User: The target is bacterial constitutive lysine decarboxylase 2: MIRQHQLPQLMLSAFDVLPEMKMTPHHAWQRQIKGEVETIELENLVGRISANMILPYPPGVPLLMPGEMITEESRAVLDFLLMLCSIGRHYPGFETDIHGAKRDEDGVYRVRVLKNDERLAR

The starting minibinder, 68 residues long: GESFVEFIKELAKNFDDEETKEEFVELAMTVVYEIGDDDVDPEEMKAYLELFYKHFKKRAKQWKKLDR

Predicted starting complex, target first:
Amino acid sequence: MIRQHQLPQLMLSAFDVLPEMKMTPHHAWQRQIKGEVETIELENLVGRISANMILPYPPGVPLLMPGEMITEESRAVLDFLLMLCSIGRHYPGFETDIHGAKRDEDGVYRVRVLKNDERLAR
Amino acid sequence: GESFVEFIKELAKNFDDEETKEEFVELAMTVVYEIGDDDVDPEEMKAYLELFYKHFKKRAKQWKKLDR
Repeated sequence: MIRQHQLPQLMLSAFDVLPEMKMTPHHAWQRQIKGEVETIELENLVGRISANMILPYPPGVPLLMPGEMITEESRAVLDFLLMLCSIGRHYPGFETDIHGAKRDEDGVYRVRVLKNDERLAR
Repeated sequence: GESFVEFIKELAKNFDDEETKEEFVELAMTVVYEIGDDDVDPEEMKAYLELFYKHFKKRAKQWKKLDR
């Protein structure tokens, strides 16, 4: 049960890594306006480009900017987010507000990502 | 209108293109809105904004490489 002694370590690790920048927040916003987004389960975030800023609460510092992608090098970011979701399910009163993610009725957290777009020929 | 807006704008002066400045201000105000509801004192909020600025600045360097 207890992973509370791991929370500080996961949080420090998550803030020490930088996700891969695939596009600026402005370009990600342009994709969202065009409707080029889809919603996926948070656990499937690796390799997808986030459409939103993802900001866990506390501490209120963004872990992921619009246009960024979590890779193996930045997996600690996802691990921290998943741990926060687990805490919220197991410890009433310790709910973490994850701005940019939504817990659906099935208890699964989902996030908006940019669609994989083969038409993005550069 | 609050001291945080001016503080955020002062930090934004460290970026040299208008688009990056506007994105910083908008995202930083989101931080203020999300965590400013409670009893977060002004010095604590400024510390959060400085940390946000540090992380955003690292990303802004990468954004310039992508901005074509």

What is the site like?

Reply: It spans target helices, strands and loops, mixing nonpolar residues such as M21, P25, W29, M53 and M65 with histidines H26 and H99 and acidic E68 and D97. The starting binder has no reliable placement on it. All structures and outcomes here are computed, not measured in an assay.

User: What's E23->D likely to do to binding?

Reply: Likely enhance it greatly. The binder now settles into place, with D23, in helix 2, lying against target P25, H26 and W29 and hydrogen-bonding to the H26 backbone. The shorter side chain probably sets its carboxylate at a better distance for that bond. This variant becomes the current lead.

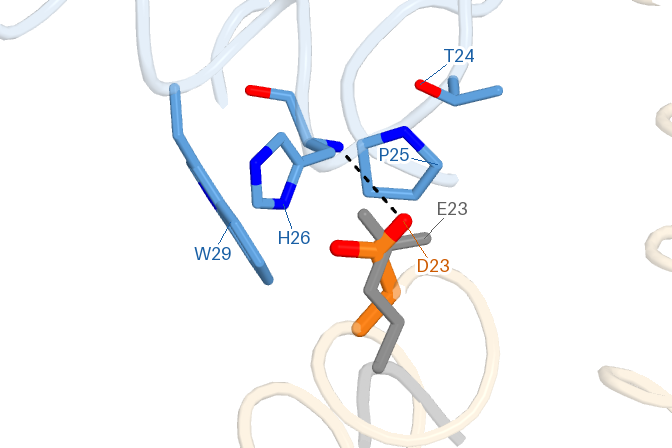
E23->D beside target P25, H26 and W29, with the old side chain gray, the new one orange and target residues blue. Throughout, dashed lines are the polar contacts of just the one model drawn; only those that persist from model to model count as bonds in the text.

User: Rate R59->T as positive, negative, or null for affinity.

Reply: Strongly negative, most likely. In helix 3, R59 rests against target L18, M21 and M65, hydrogen-bonds to the L63 backbone and forms a salt bridge with E68. Short, uncharged threonine presumably cannot cover that ground, and the binder's placement becomes uncertain.

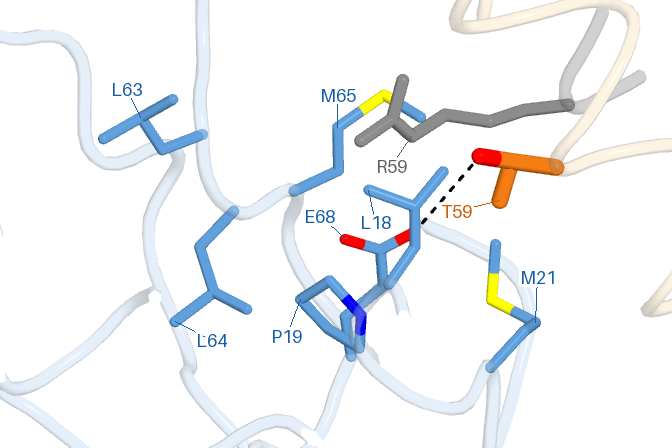
R59->T near target L18, M21, L63, M65 and E68.

User: With E34->R and F52->W, does the binder hold on any differently?

Reply: Yes, it is predicted to lose hold. Position 34, in helix 2, trades hydrogen bonds with target H99 for a salt bridge to D97. In helix 3, the larger ring at 52 keeps target P62 and M65 but exchanges M53 for L12. Other contacts shift too, and neither swap can be blamed alone.

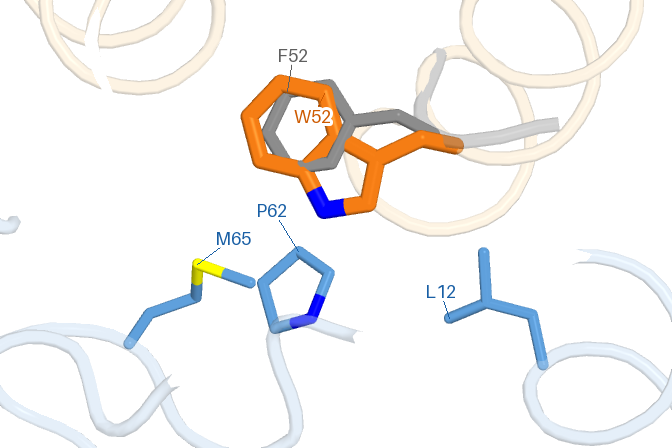
F52->W near target L12, P62 and M65, with the old binder laid onto the new pose.

User: Would D23->E, Y48->F and L66->I improve on the current lead?

Reply: No, a large predicted setback, with no dependable pose. In helix 3, Y48 ordinarily meets target Y57 and G60, and L66 meets target M21. Restoring the starting glutamate at 23 could explain the loss by itself, so this trial says little about the other swaps.

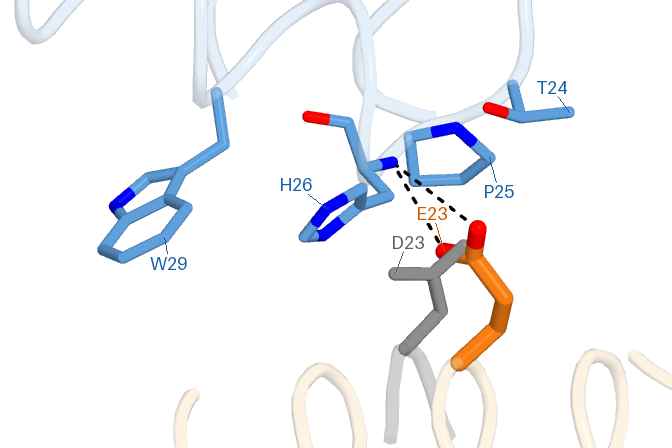
D23->E beside target P25, H26 and W29.

User: Would F56->L leave the binder binding any differently?

Reply: Yes, more weakly in the prediction. This helix 3 position still touches target M65, but the binder's neighbouring H55 loses target P62. Leucine may fill the space less fully than the aromatic ring.

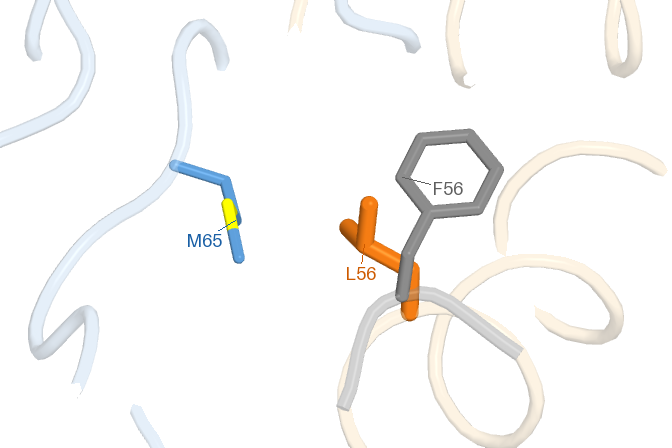
F56->L beside target M65.

User: Tell me what F56->E does to affinity.

Reply: It sharply lowers predicted affinity, and the binder no longer docks convincingly. A charge probably suits the greasy target M65 much less than either phenylalanine or leucine does.

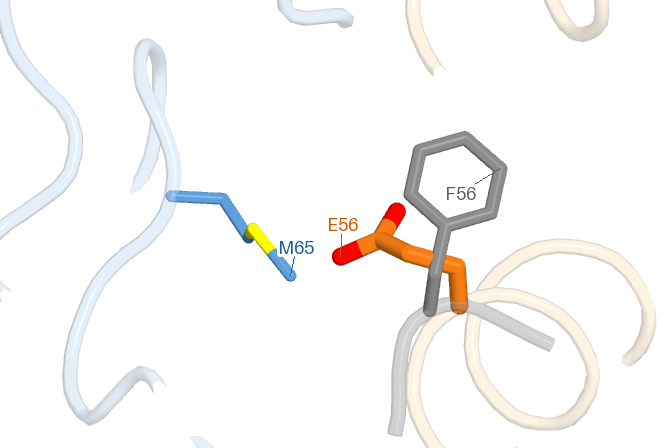
F56->E beside target M65, with the variant laid onto the earlier pose.

User: What are E26->I, L27->F and D38->V likely to do?

Reply: Likely diminish binding greatly, leaving no clear pose. Along helix 2 of the current lead, E26 meets target W29, L27 nestles among target P25, W29, M53 and P66, and D38 meets target Y57. Phenylalanine may crowd the space around 27, but the trial doesn't isolate it.

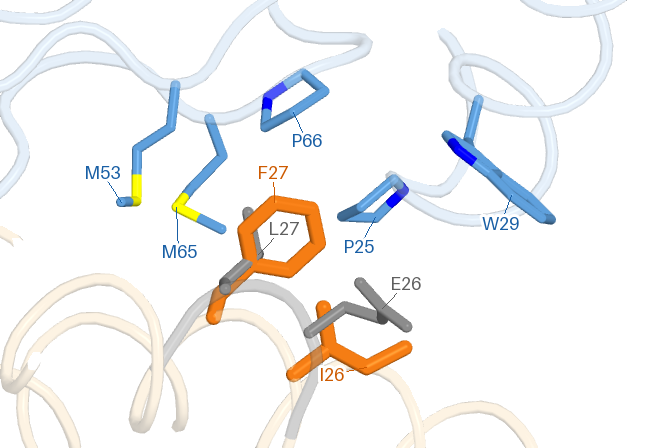
L27->F and E26->I among target P25, W29, M53 and P66.

User: How would you rate E19->D with D23->E?

Reply: Strongly negative, most likely. Binder E19 and D23 both contact target H26, and with their lengths exchanged no trustworthy placement emerges. Both charges are preserved, which suggests that reach matters at this end of helix 2.

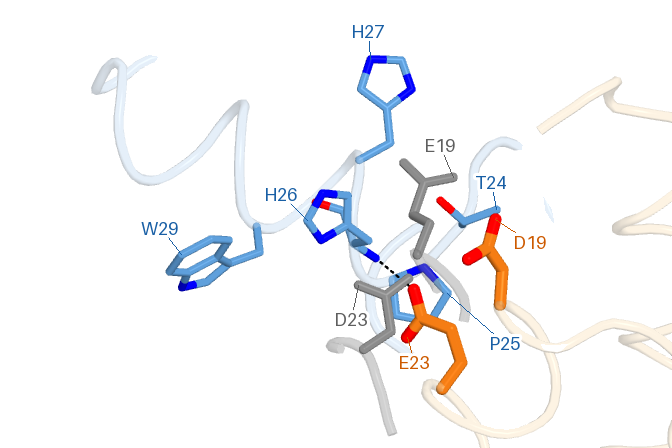
D23->E and E19->D near target T24, P25, H26 and W29.

User: If we swap in D23->I, does the hold change?

Reply: Yes, the modelled hold is far weaker. Isoleucine keeps target P25 but loses W29 and H26, including the backbone hydrogen bond. Together with the glutamate results, this suggests that position 23 needs a side chain both short and able to accept that bond.

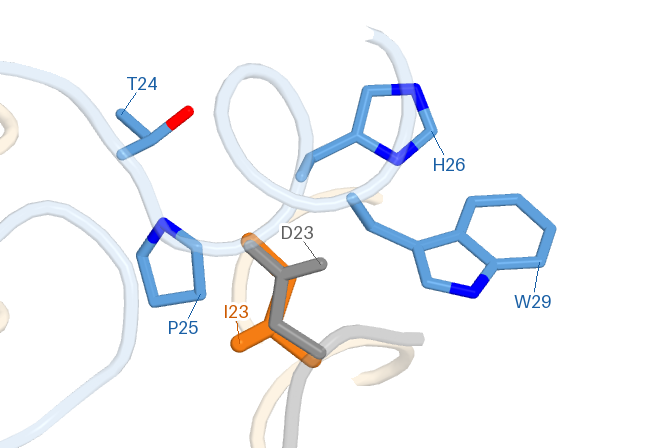
D23->I beside target P25, H26 and W29.

User: Would the R59->A variant improve our hit?

Reply: No, a major setback is expected. Alanine only grazes target M21, M65 and E68, without arginine's salt bridge or hydrogen bond. Helix 2 picks up contacts elsewhere, but they apparently don't compensate.

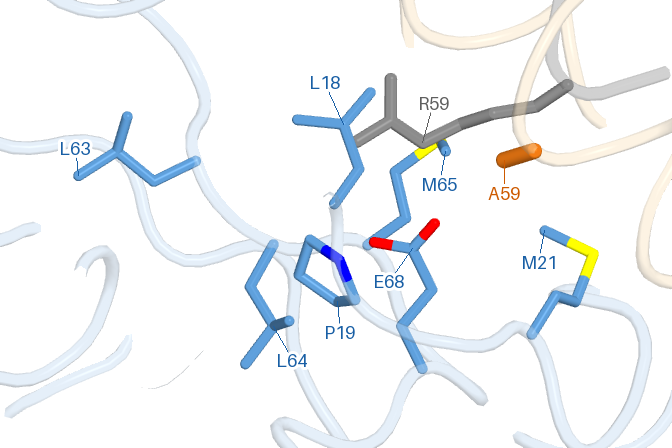
R59->A near target M21, L63, M65 and E68.

User: Would E19->L, D38->E and R59->I change how it binds?

Reply: Yes, it is predicted to bind far more weakly. No settled pose remains to support the contacts of 19 with target H26, 38 with target Y57, or 59 around target E68. Losing arginine is a plausible cause, given the single swaps there.

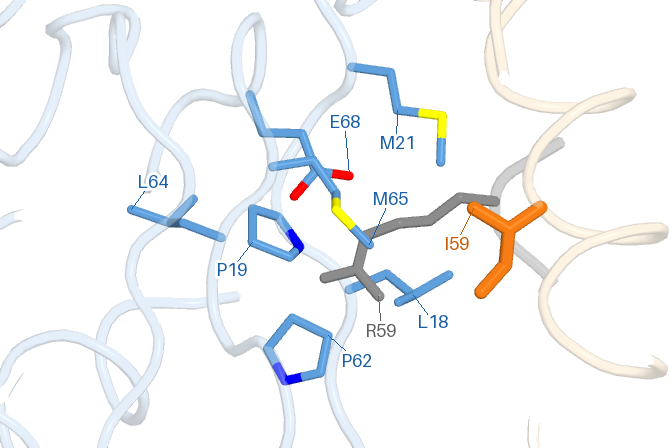
R59->I near target L18, M21, M65 and E68, with the variant laid onto the earlier pose.

User: Tell me what T30->K with Y48->E does to affinity.

Reply: It leaves computed affinity about unchanged, so the current lead stays. Position 30, in helix 2, loosens its contact with target M53, while 48 leaves target Y57 and just brushes P59 and G60. Binder E19 gains a hydrogen bond to target T24, and binder D23 loses target W29. The lost contacts may be minor, or the changes may cancel.

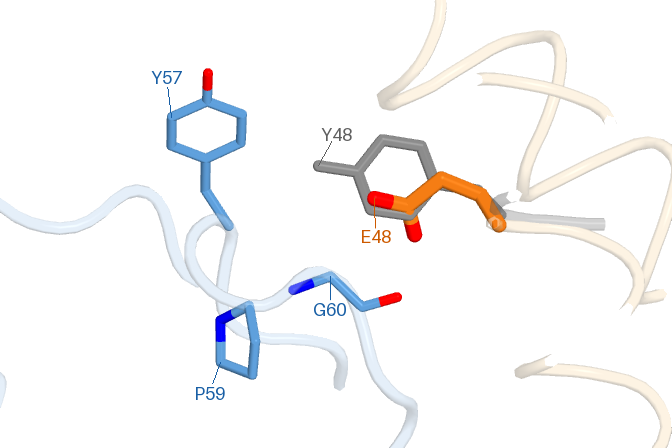
Y48->E near target Y57, P59 and G60.

User: What are E34->F and W63->M likely to do to binding?

Reply: Likely enhance it. F34 gives up glutamate's side-chain hydrogen bond to target H99, keeps the backbone one, and adds target M53 and L55, nonpolar partners that suit a ring. In helix 3, M63 touches target M21, T24 and P25, as tryptophan does. The contacts hint at F34, though neither swap is tested alone. Both join D23 in the current lead.

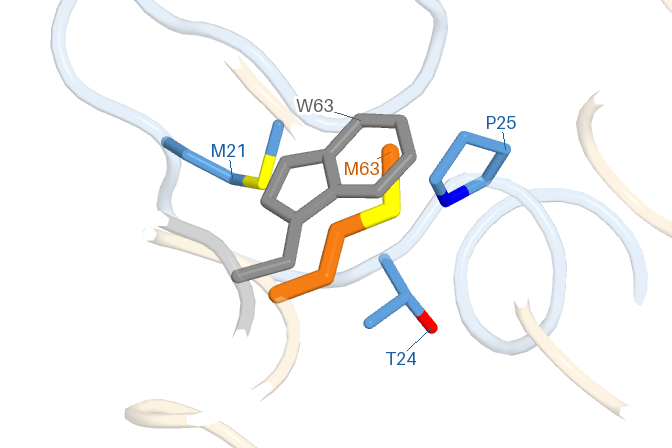
W63->M beside target M21, T24 and P25.

User: Rate E19->L, E26->D and D38->E for affinity.

Reply: Very negative, most likely. The original residues meet target H26, W29 and Y57 respectively, while the variant has no reliable pose. The contacts don't reveal which swap is responsible.

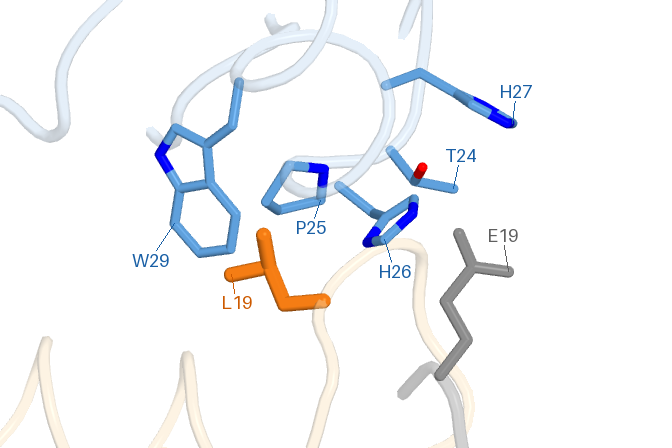
E19->L near target T24, H26 and H27, with the variant laid onto the earlier pose.

User: With L27->I and Q62->H, does the binder hold on differently?

Reply: Yes, it is expected to lose much of its hold. I27 keeps target P25 and M53 and gains M65, but loses W29 and P66. In helix 3, position 62 leaves target M21 and only skims L18. Binder F34 also loses its backbone bond to target H99. Isoleucine's branching may fit poorly, though either swap could contribute.

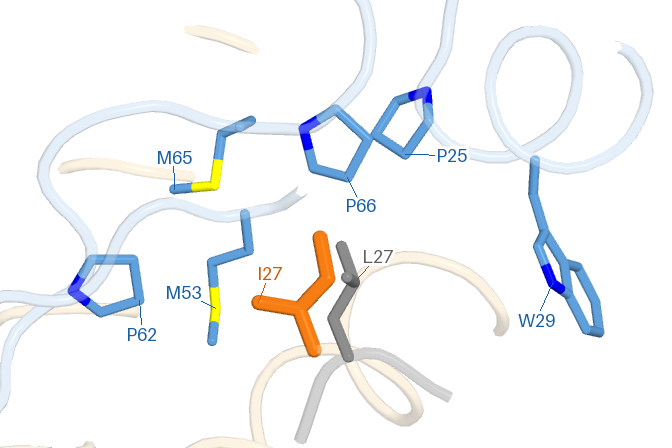
L27->I among target P25, W29, M53, M65 and P66.

User: Would L27->N with F52->L improve on the current lead?

Reply: No, a severe predicted setback, with the placement unresolved. Binder L27 and F52 share target M53 and cover the nonpolar surface around it. A polar amide and a smaller side chain together probably cover that patch poorly.

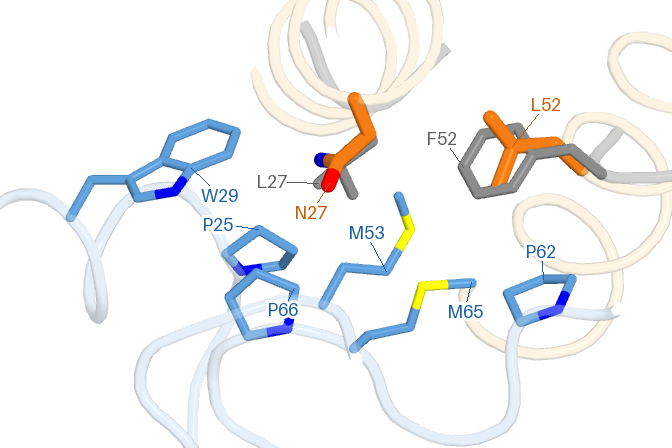
L27->N and F52->L near target W29, M53, P62 and M65, with the variant laid onto the earlier pose.

User: Would D38->M, R59->M and D67->N leave it binding differently?

Reply: Yes, far more weakly, as modelled. M38 keeps target Y57, and position 67, in helix 3, loses only faint contacts with target T24 and H27. M59 still lies against target M21, M65 and E68, but lacks the salt bridge and backbone bond. This suggests that packing cannot replace arginine's polar tip, although the other swaps cloud the comparison.

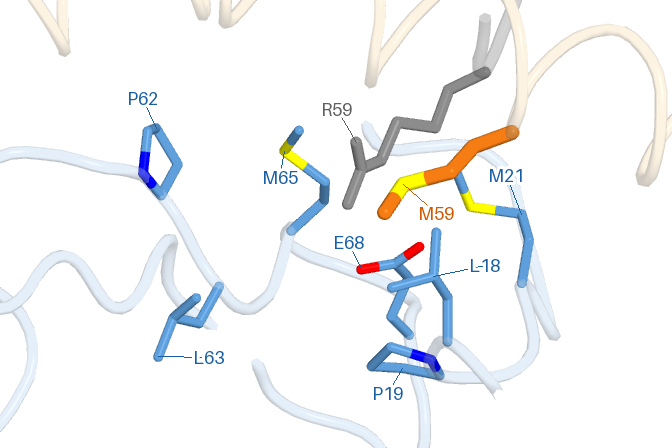
R59->M near target M21, L63, M65 and E68.

User: Tell me what T30->E, D38->K and L66->V do to affinity.

Reply: They raise predicted affinity. Position 30 leaves target M53 to hydrogen-bond with H99. K38 replaces a like-charge pairing with target D97 by a salt bridge, and V66 keeps target M21 and M23 while losing K22. Binder F34 gains target Y57, D97 and I98, giving up M53 and its backbone bond to H99. Better charge matching is a plausible reason, but no swap is isolated. All three enter the current lead.

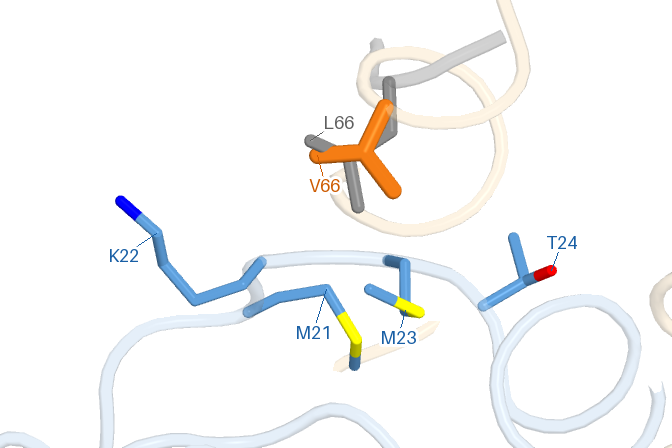
L66->V beside target M21, K22 and M23.

User: What are P42->E and K58->R likely to do?

Reply: Likely nothing much, so neither is kept. Both sit in helix 3, where 42 has no stable target contact either way. R58 turns lysine's glancing touch on target L18 into firmer contact and hydrogen-bonds to the target's F15 and D16 backbones. The contacts don't explain why this brings no gain.

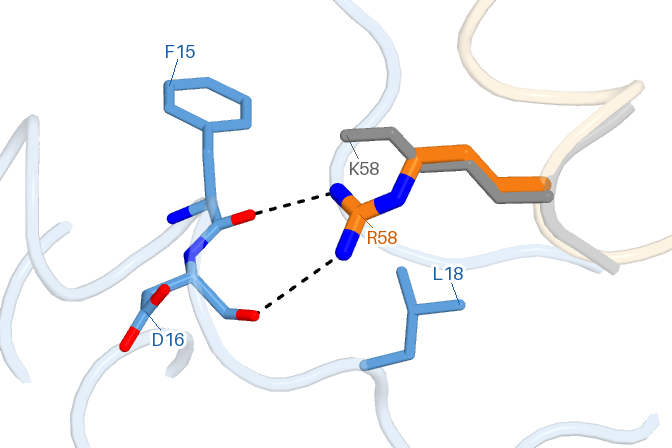
K58->R near target F15, D16 and L18.

User: Which design comes out best, and what does this target want?

Reply: The best carries E23->D, T30->E, E34->F, D38->K, W63->M and L66->V, and is predicted to bind far better than the start: GESFVEFIKELAKNFDDEETKEDFVELAMEVVYFIGDKDVDPEEMKAYLELFYKHFKKRAKQMKKVDR

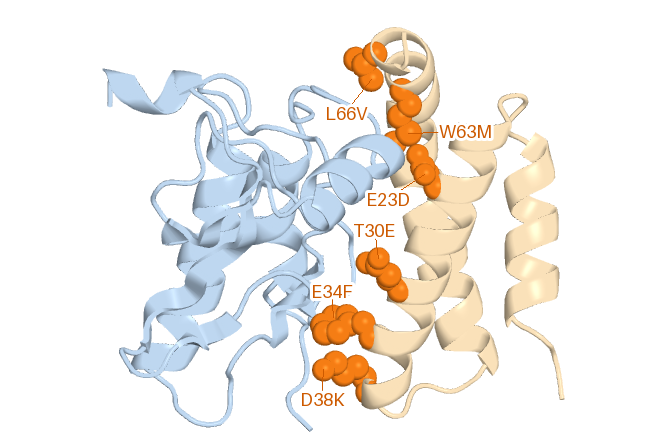
The final complex, with the target pale blue, the binder pale orange and side chains that differ from the start as orange spheres.

The predictions most clearly favor three binder residues: a short aspartate at 23 for the target's H26 backbone, arginine at 59 for target E68 and the L63 backbone, and phenylalanine at 56 against target M65.

On the less direct evidence of combined swaps, they favor L27 and F52 over the nonpolar patch around target M53, F34 against target L55, Y57 and H99, a hydrogen-bonding glutamate at 30 for target H99, and a positive charge at 38 opposite target D97. Modest nonpolar side chains at 63 and 66 suit the area around target M21.

They disfavor lengthening D23 or making it nonpolar, replacing R59, and shrinking F56 or making it acidic. They also suggest caution in reshaping L27 or F52, even with chemically similar residues.